Side-chain swaps in a minibinder against a MarR family regulator

Target, a MarR family transcriptional regulator from Actinomycetes: MSSARGTSGVRADLAVEAAAIHVDRSALSVLLSLHTADRPLRIGEIAARMQVVGPHVTRQVNELERRGLVVRVTDPDDQRARLIEATPDSAKATERYIGAIIDWLADALADDITTRLTALDDEPPTASSG

Starting binder, a 92-residue helical minibinder: EEEEEEEEEERRRRRRERVRERVRELLRELFSEREVDKFYRAVRQYKNATDPSERSVVLKKILKMLAKVLEEKGEDLDDLAGRILRVLLELQ

The predicted pose of the binder on its target:
């Protein structure tokens, strides 16, 4: 379990981050929408970003709230409206999860990225301005 | 004994190539060739960044690229997140 560090270490970090969130894919999409927006959102705004119906989002928010990953807050401009806000810990965990995915992609694609970008550097620039 | 090591090493190589191919397929479904080049540059920038602030900015840029292409295809982040997680779990 603790014997490998290199590429295995990256996979272990990703498994830890995935387990730390421990939500299904739809709930993760809610957290990603909140992270991208950088502000609390109404259920309808989350649903629009996810391109799903509101009741689907409500179910995911209820589960996330039960786990302490989001909170409902009152909109100061409309006391009847509830906004969804990621807790600080879940926002940080979401960023670490995304970062672990990108780290893994970078490792998995390292040769392709090097080859592709080296080939582009060797091509003459396309002269559009002369 | 040496043949067994070579066969096991070849199995690891084939597994890594299958993973690369599955990732390439995912990217081709999402991005045009020009968009893939921009995505690759952003991923390299993220990998090379040592400043936490720069790393966070580049990460958000990458996430926005993904969100844009998903919106254009009428897909959502839920589908992408599931595909990525499945590939990651299969490698364990």
């Amino acid at each position: 379990m603790s014997s490998a560090r290199g590429t295995s270490g990256v996979r272990a970090d990703l498994a830890v981050e995935a387990a730390a969130i421990h939500v299904d894919r739809s709930a993760l999409s809610v957290l990603l929408s909140l992270h991208t927006a950088d502000r609390p959102l109404r259920i309808g705004e989350i649903a629009a970003r996810m391109q799903v119906v509101g009741p689907h989002v409500t179910r995911q928010v209820n589960e996330l709230e039960r786990r302490g990953l989001v909170v409902r807050v009152t909109d100061p401009d409309d006391q009847r409206a509830r906004l969804i806000e990621a807790t600080p810990d879940s926002a940080k965990a979401t960023e670490r999860y995304i970062g672990a995915i990108i780290d893994w992609l970078a490792d998995a694609l390292a040769d392709d990225i090097t080859t592709r970008l080296t080939a582009l550097d060797d091509e003459p620039p396309t002269a559009s301005s002369g | 004994e040496e043949e067994e090591e070579e066969e096991e090493e070849e199995r690891r190589r084939r597994r890594r190539e299958r993973v690369r191919e599955r990732v390439r397929e995912l990217l081709r479904e999402l991005f045009s060739e020009r968009e893939v080049d921009k995505f690759y540059r952003a991923v390299r920038q993220y990998k090379n960044a040592t400043d936490p602030s720069e790393r966070s900015v580049v990460l958000k840029k990458i996430l926005k690229m993904l969100a844009k292409v998903l919106e254009e295809k009428g897909e959502d982040l839920d589908d992408l997140a599931g595909r990525i997680l499945r590939v990651l779990l299969e490698l364990q």

The site was mostly helical. It centered on target I98, I101, I102, W104, L105, L109 and I113, with charged residues such as D107, D112 and R116 alongside, and extended to target R25, D38 and M50. All structures and binding outcomes here were computed, and none was measured. Each round was compared with the parent, the best design up to that point, and swaps always refer to binder residues.

Round 1 combined V23→A, R44→V and A81→L, and predicted binding was unchanged. In helix 1, alanine kept target L109 but lost W104 and L105, while V44 in helix 2 only grazed target L117. L81 in helix 4 reached target L32 and I101, so gains and losses may have canceled.

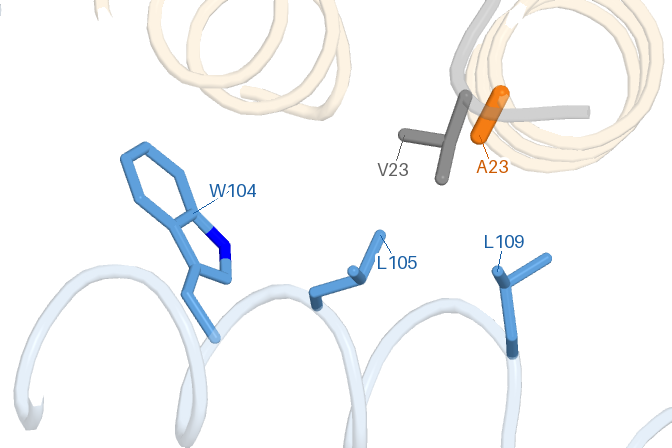
V23→A beside target W104, L105 and L109, with the old side chain gray, the new one orange and target residues blue. These views use one predicted model apiece and draw its polar contacts as dashes; the text follows the consensus of the predictions, so the two can differ.

In round 2, the loop swap E75→D made no difference to predicted binding. Glutamate had only brushed target Q51, and the shorter aspartate had no stable partner, so little was apparently at stake.

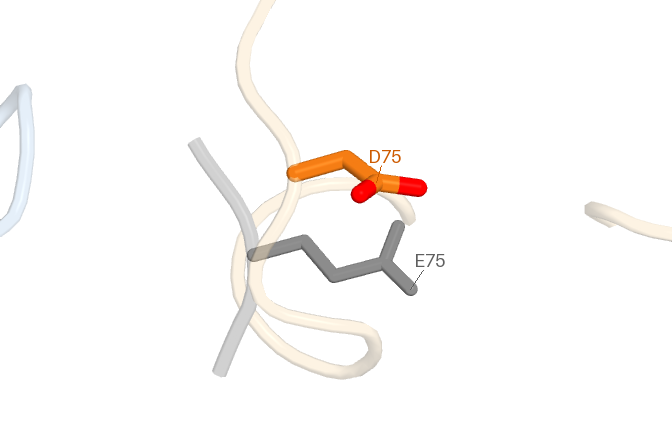
E75→D, with no target residue near enough to draw.

Round 3 introduced V36→L, D76→P and A81→L, and predicted binding was improved. L36 in helix 2 came just within reach of target R116, P76 loosened the loop's contact with target M50, and L81 packed against target L32. Added nonpolar surface or a stiffer loop may have helped, but no swap was isolated, and L81 had also appeared in the neutral first round. This design became the parent.

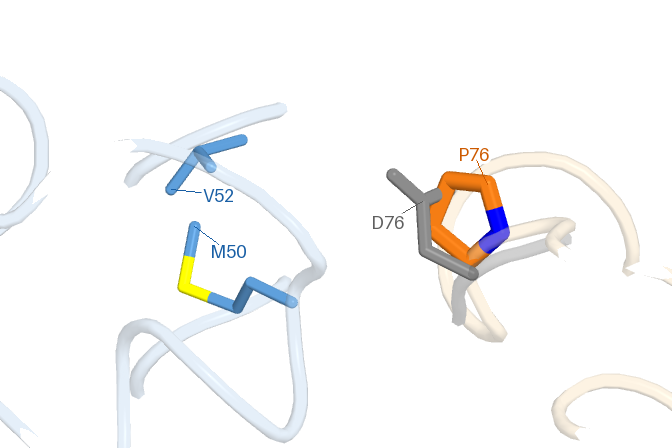
D76→P near target M50 and V52.

K60→R, in round 4, left predicted binding where it was. Arginine preserved the salt bridge from helix 3 to target D38 and added some packing, suggesting that either positive side chain served.

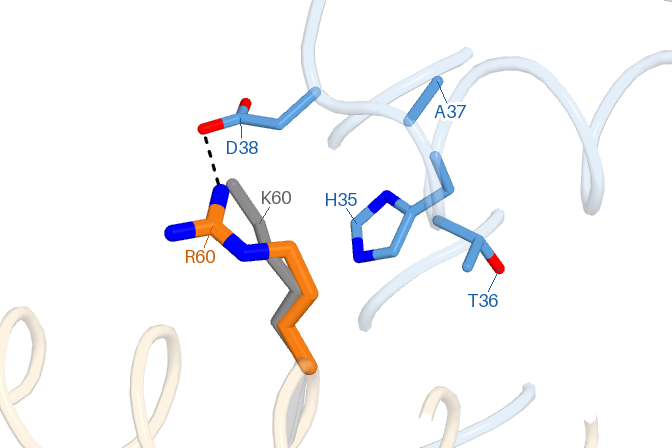
K60→R with target H35, T36, A37 and D38.

Round 5 tested L89→E, which was computed to be neutral. This helix 4 position traded a glancing contact with target W104 for packing against target R11, without forming a salt bridge.

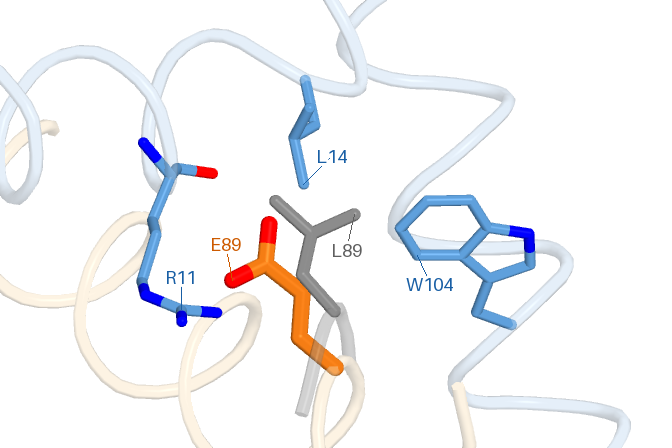
L89→E among target R11, L14 and W104.

With L27→Y, I62→K and D78→Q in round 6, predicted binding was greatly reduced. No reliable pose emerged, so the new contacts were unknown. In the parent, L27 had grazed target L109, I62 had packed against I102, and D78 had hydrogen-bonded to S29. A charge replacing the nonpolar I62 in helix 3 was a plausible cause, though not separable from the other swaps.

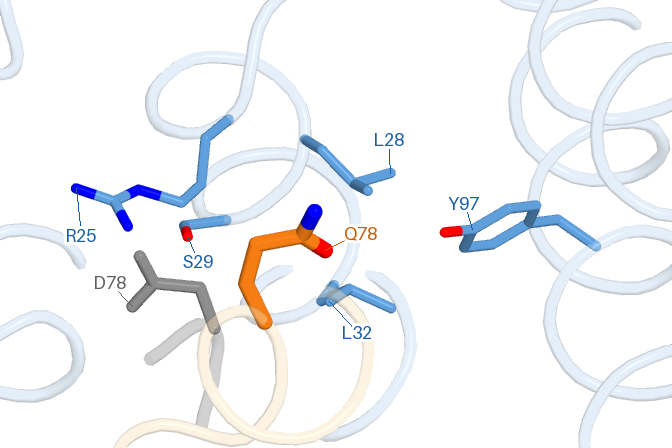
D78→Q with target R25, L28, S29, L32 and Y97.

Round 7 brought R41→A, Y46→R and G82→K, with no change in predicted binding. In helix 2, A41 gave up a salt bridge to target D121 and most contact with L117, while R46 exchanged packing on target I102 and D103 for a salt bridge to D103. K82 in helix 4 placed a positive charge beside target R25. These effects may have offset one another.

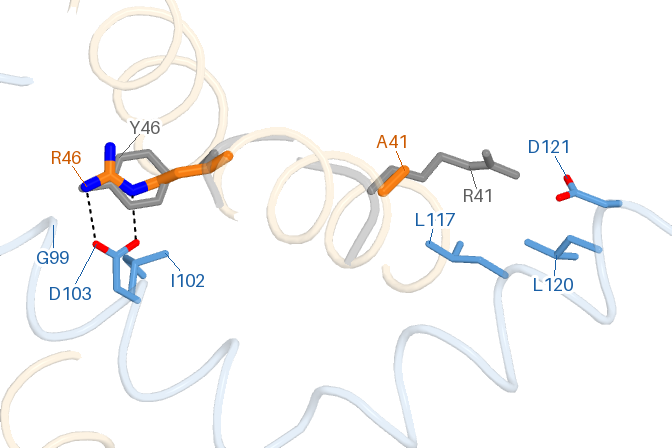
Y46→R and R41→A with target I102, D103, L117 and D121.

For R24→K, D78→L and L89→F in round 8, predicted binding was again unchanged. K24 retained the salt bridge to target D112, and F89 rested on target R11. L78 in helix 4 replaced the hydrogen bond to target S29 with packing across R25, L28, S29 and L32, but the combination brought no net benefit.

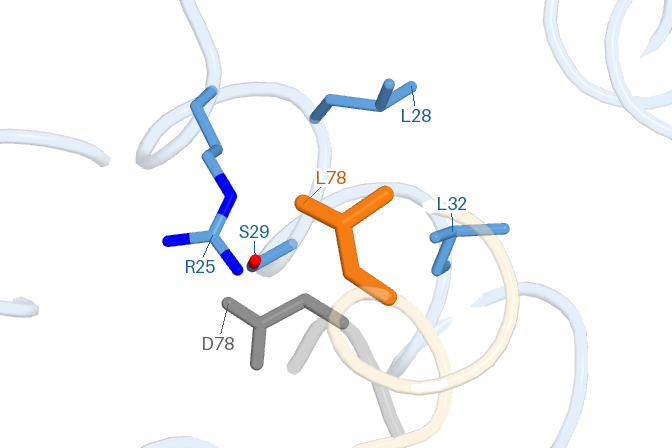
D78→L against target R25, L28, S29 and L32.

Round 9 made D78→V alone, and this was computed to be favorable. Valine gave up the hydrogen bond to target S29 and packed against R25, L28, S29 and L32, while binder D79 gained a salt bridge to target R25. A compact nonpolar group probably suited this partly hydrophobic patch better than a carboxylate. Leucine had reached the same residues without a gain, so its size or its companion swaps may have mattered. V78 was carried into the new parent.

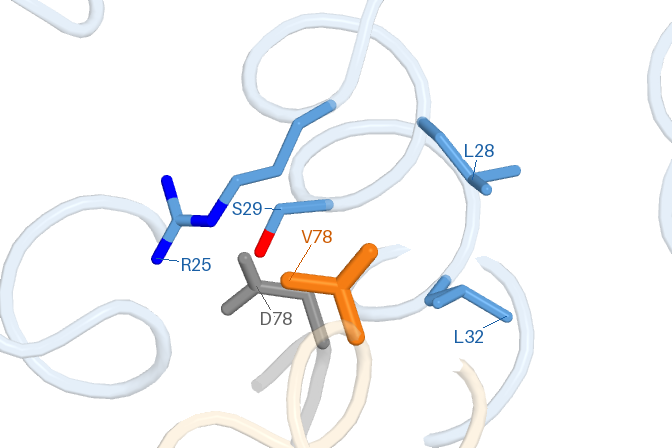
D78→V against target R25, L28, S29 and L32.

Predicted binding held steady after E71→A in round 10. The helix 3 glutamate had no lasting target contact, and alanine merely skimmed target Q51.

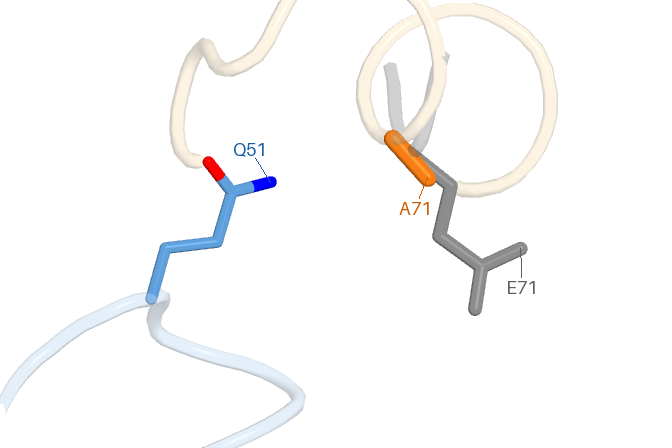
E71→A near target Q51.

Round 11 combined R24→H, E33→R and I62→K, which was computed to be strongly unfavorable. H24 lost the salt bridge to target D112, R33 in helix 2 lost the one to target R116, and K62 no longer packed against target I102. Both designs carrying K62 thus fared very poorly, which implicated it, although the broken charge pairs could also have contributed here.

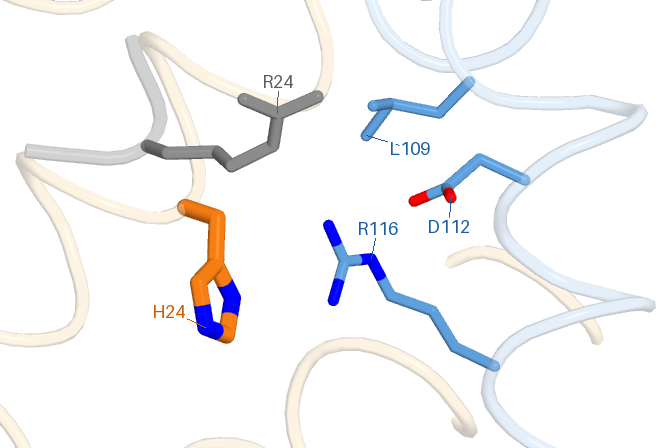
R24→H with target L109, D112 and R116.

Y40→N, G74→S and Q92→N followed in round 12, and predicted binding was reduced. Y40 in helix 2 had covered target I113, R116 and L117, whereas the small, polar asparagine only grazed L109. S74 remained marginal to target Q51, and terminal N92 moved from target T7 to R11. Loss of the aromatic ring seemed the likeliest cause, though it was not tested alone.

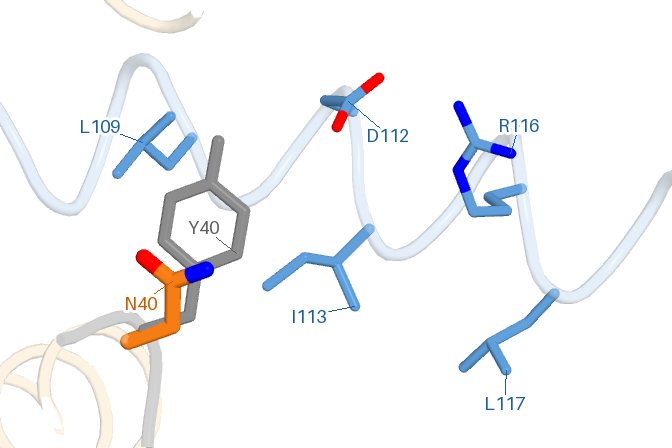
Y40→N with target L109, I113, R116 and L117.

In round 13, V43→P, L70→N and Q92→L sharply reduced predicted binding. P43 kept target A106 but lost I113, N70 brushed target R49 and Q51, and L92 exchanged a hydrogen bond to target T7 for packing on W104. Proline lacks the backbone hydrogen that a helix needs and may have distorted helix 2, but its share of the loss was unresolved.

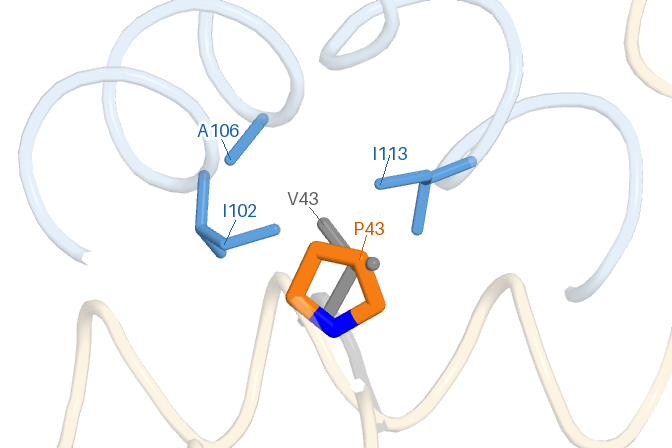
V43→P with target I102, A106 and I113.

Round 14 tried D37→N, L59→H and L89→T, and predicted binding did not shift. N37 hydrogen-bonded to target R116, while T89 had weaker contact with target W104. H59 in helix 3 lost target G99 and I102 but kept E95 and I98 and hydrogen-bonded to H35, so polar contacts may have compensated for lost packing.

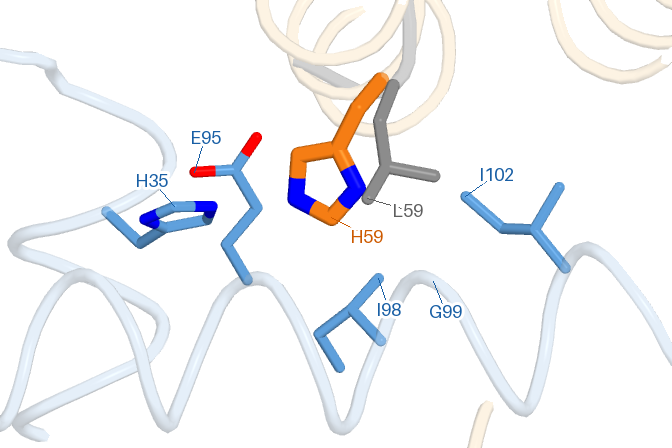
L59→H among target H35, E95, I98, G99 and I102.

The single swap L63→Q in round 15 was computed to be unfavorable. In helix 3, glutamine still touched target I98 but lost T36, and binder K60 stopped packing against target D38. An amide was probably a poorer partner than leucine for the nonpolar I98.

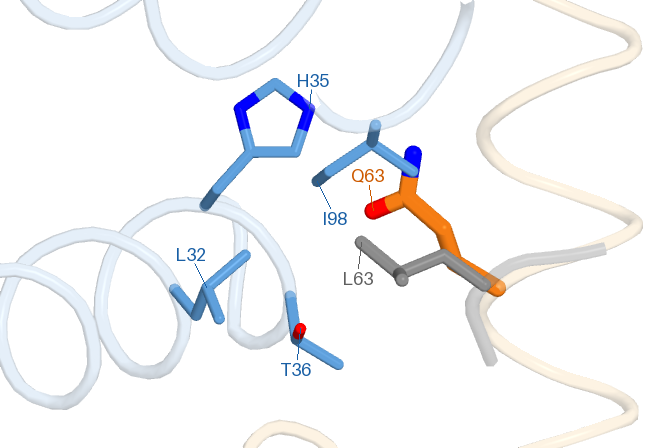
L63→Q with target L32, H35, T36 and I98.

Round 16 made Y46→F, leaving predicted binding unchanged. The ring stayed on target I102 and D103 and also reached G99, so the hydroxyl appeared dispensable.

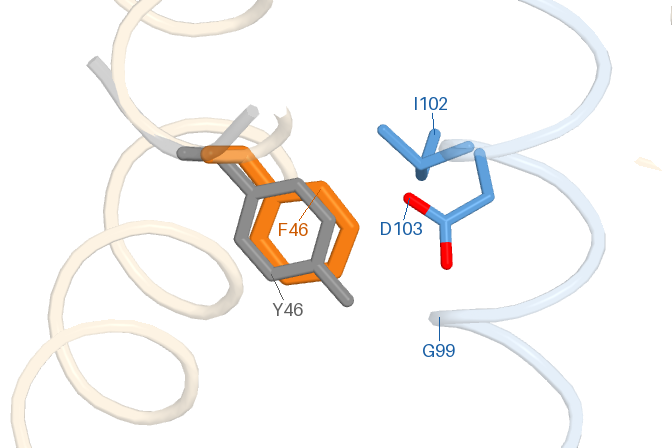
Y46→F beside target G99, I102 and D103.

Round 17 combined V23→L, K64→Q and L81→I, and predicted binding was improved. L23 kept target L105 and L109 with a larger side chain. K64 in helix 3 had hardly reached the target, whereas glutamine hydrogen-bonded to the target T36 backbone and to D38. I81 only lightly touched target L32, I98 and I101, and binder P76 now packed against target M50 and Q51. The new hydrogen bonds were a plausible source of the gain, but no swap was isolated. All three were kept.

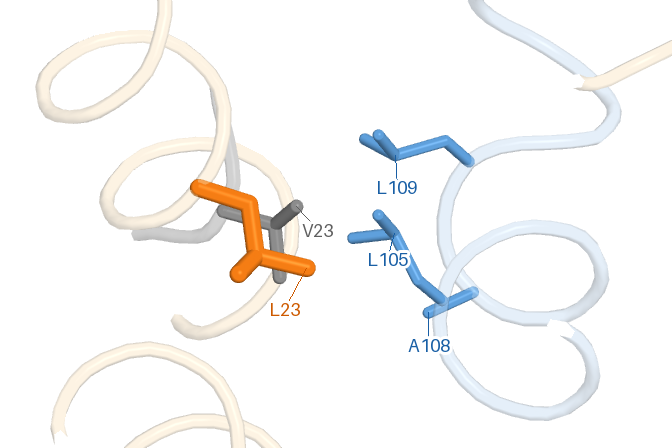
V23→L with target L105, A108 and L109.

This design was the best overall, with a confidently modeled interface and predicted binding greatly improved over the start. It carried V23→L, V36→L, K64→Q, D76→P, D78→V and A81→I.

Final binder: EEEEEEEEEERRRRRRERVRERLRELLRELFSERELDKFYRAVRQYKNATDPSERSVVLKKILQMLAKVLEEKGEPLVDLIGRILRVLLELQ

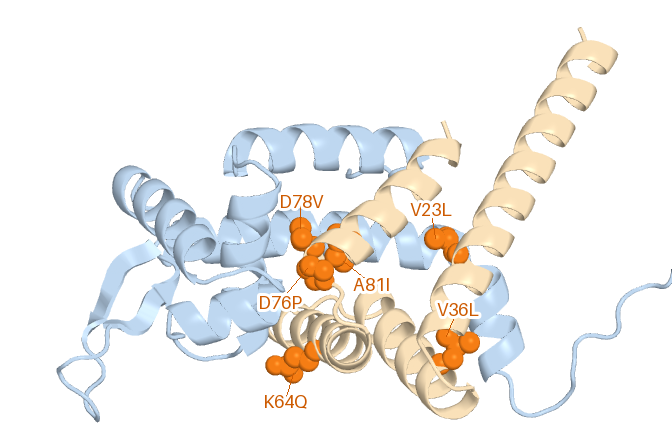
The final complex, with the target pale blue, the binder pale orange and side chains that differ from the start as orange spheres.

Overall, the predictions favored nonpolar coverage of the target's hydrophobic surface, with polar partners around it. The clearest evidence, from single swaps, supported valine at binder position 78 against target L28 and L32, and leucine at 63 against target I98. Grouped swaps pointed to aliphatic residues at binder 23, 43 and 62, facing target L105, I113 and I102 respectively, and an aromatic at 40 over target I113 and L117. Around these, the favored designs kept positive side chains at binder 24 and 60 for target D112 and D38 and an acid at 33 for target R116, and the best added glutamine at 64 for target T36 and D38. Binder positions 46, 71, 75 and 89 tolerated the changes tried. The predictions argued against glutamine at 63 and, less directly, against lysine at 62, a small polar residue at 40, proline at 43, and breaking the salt bridges to target D112 and R116.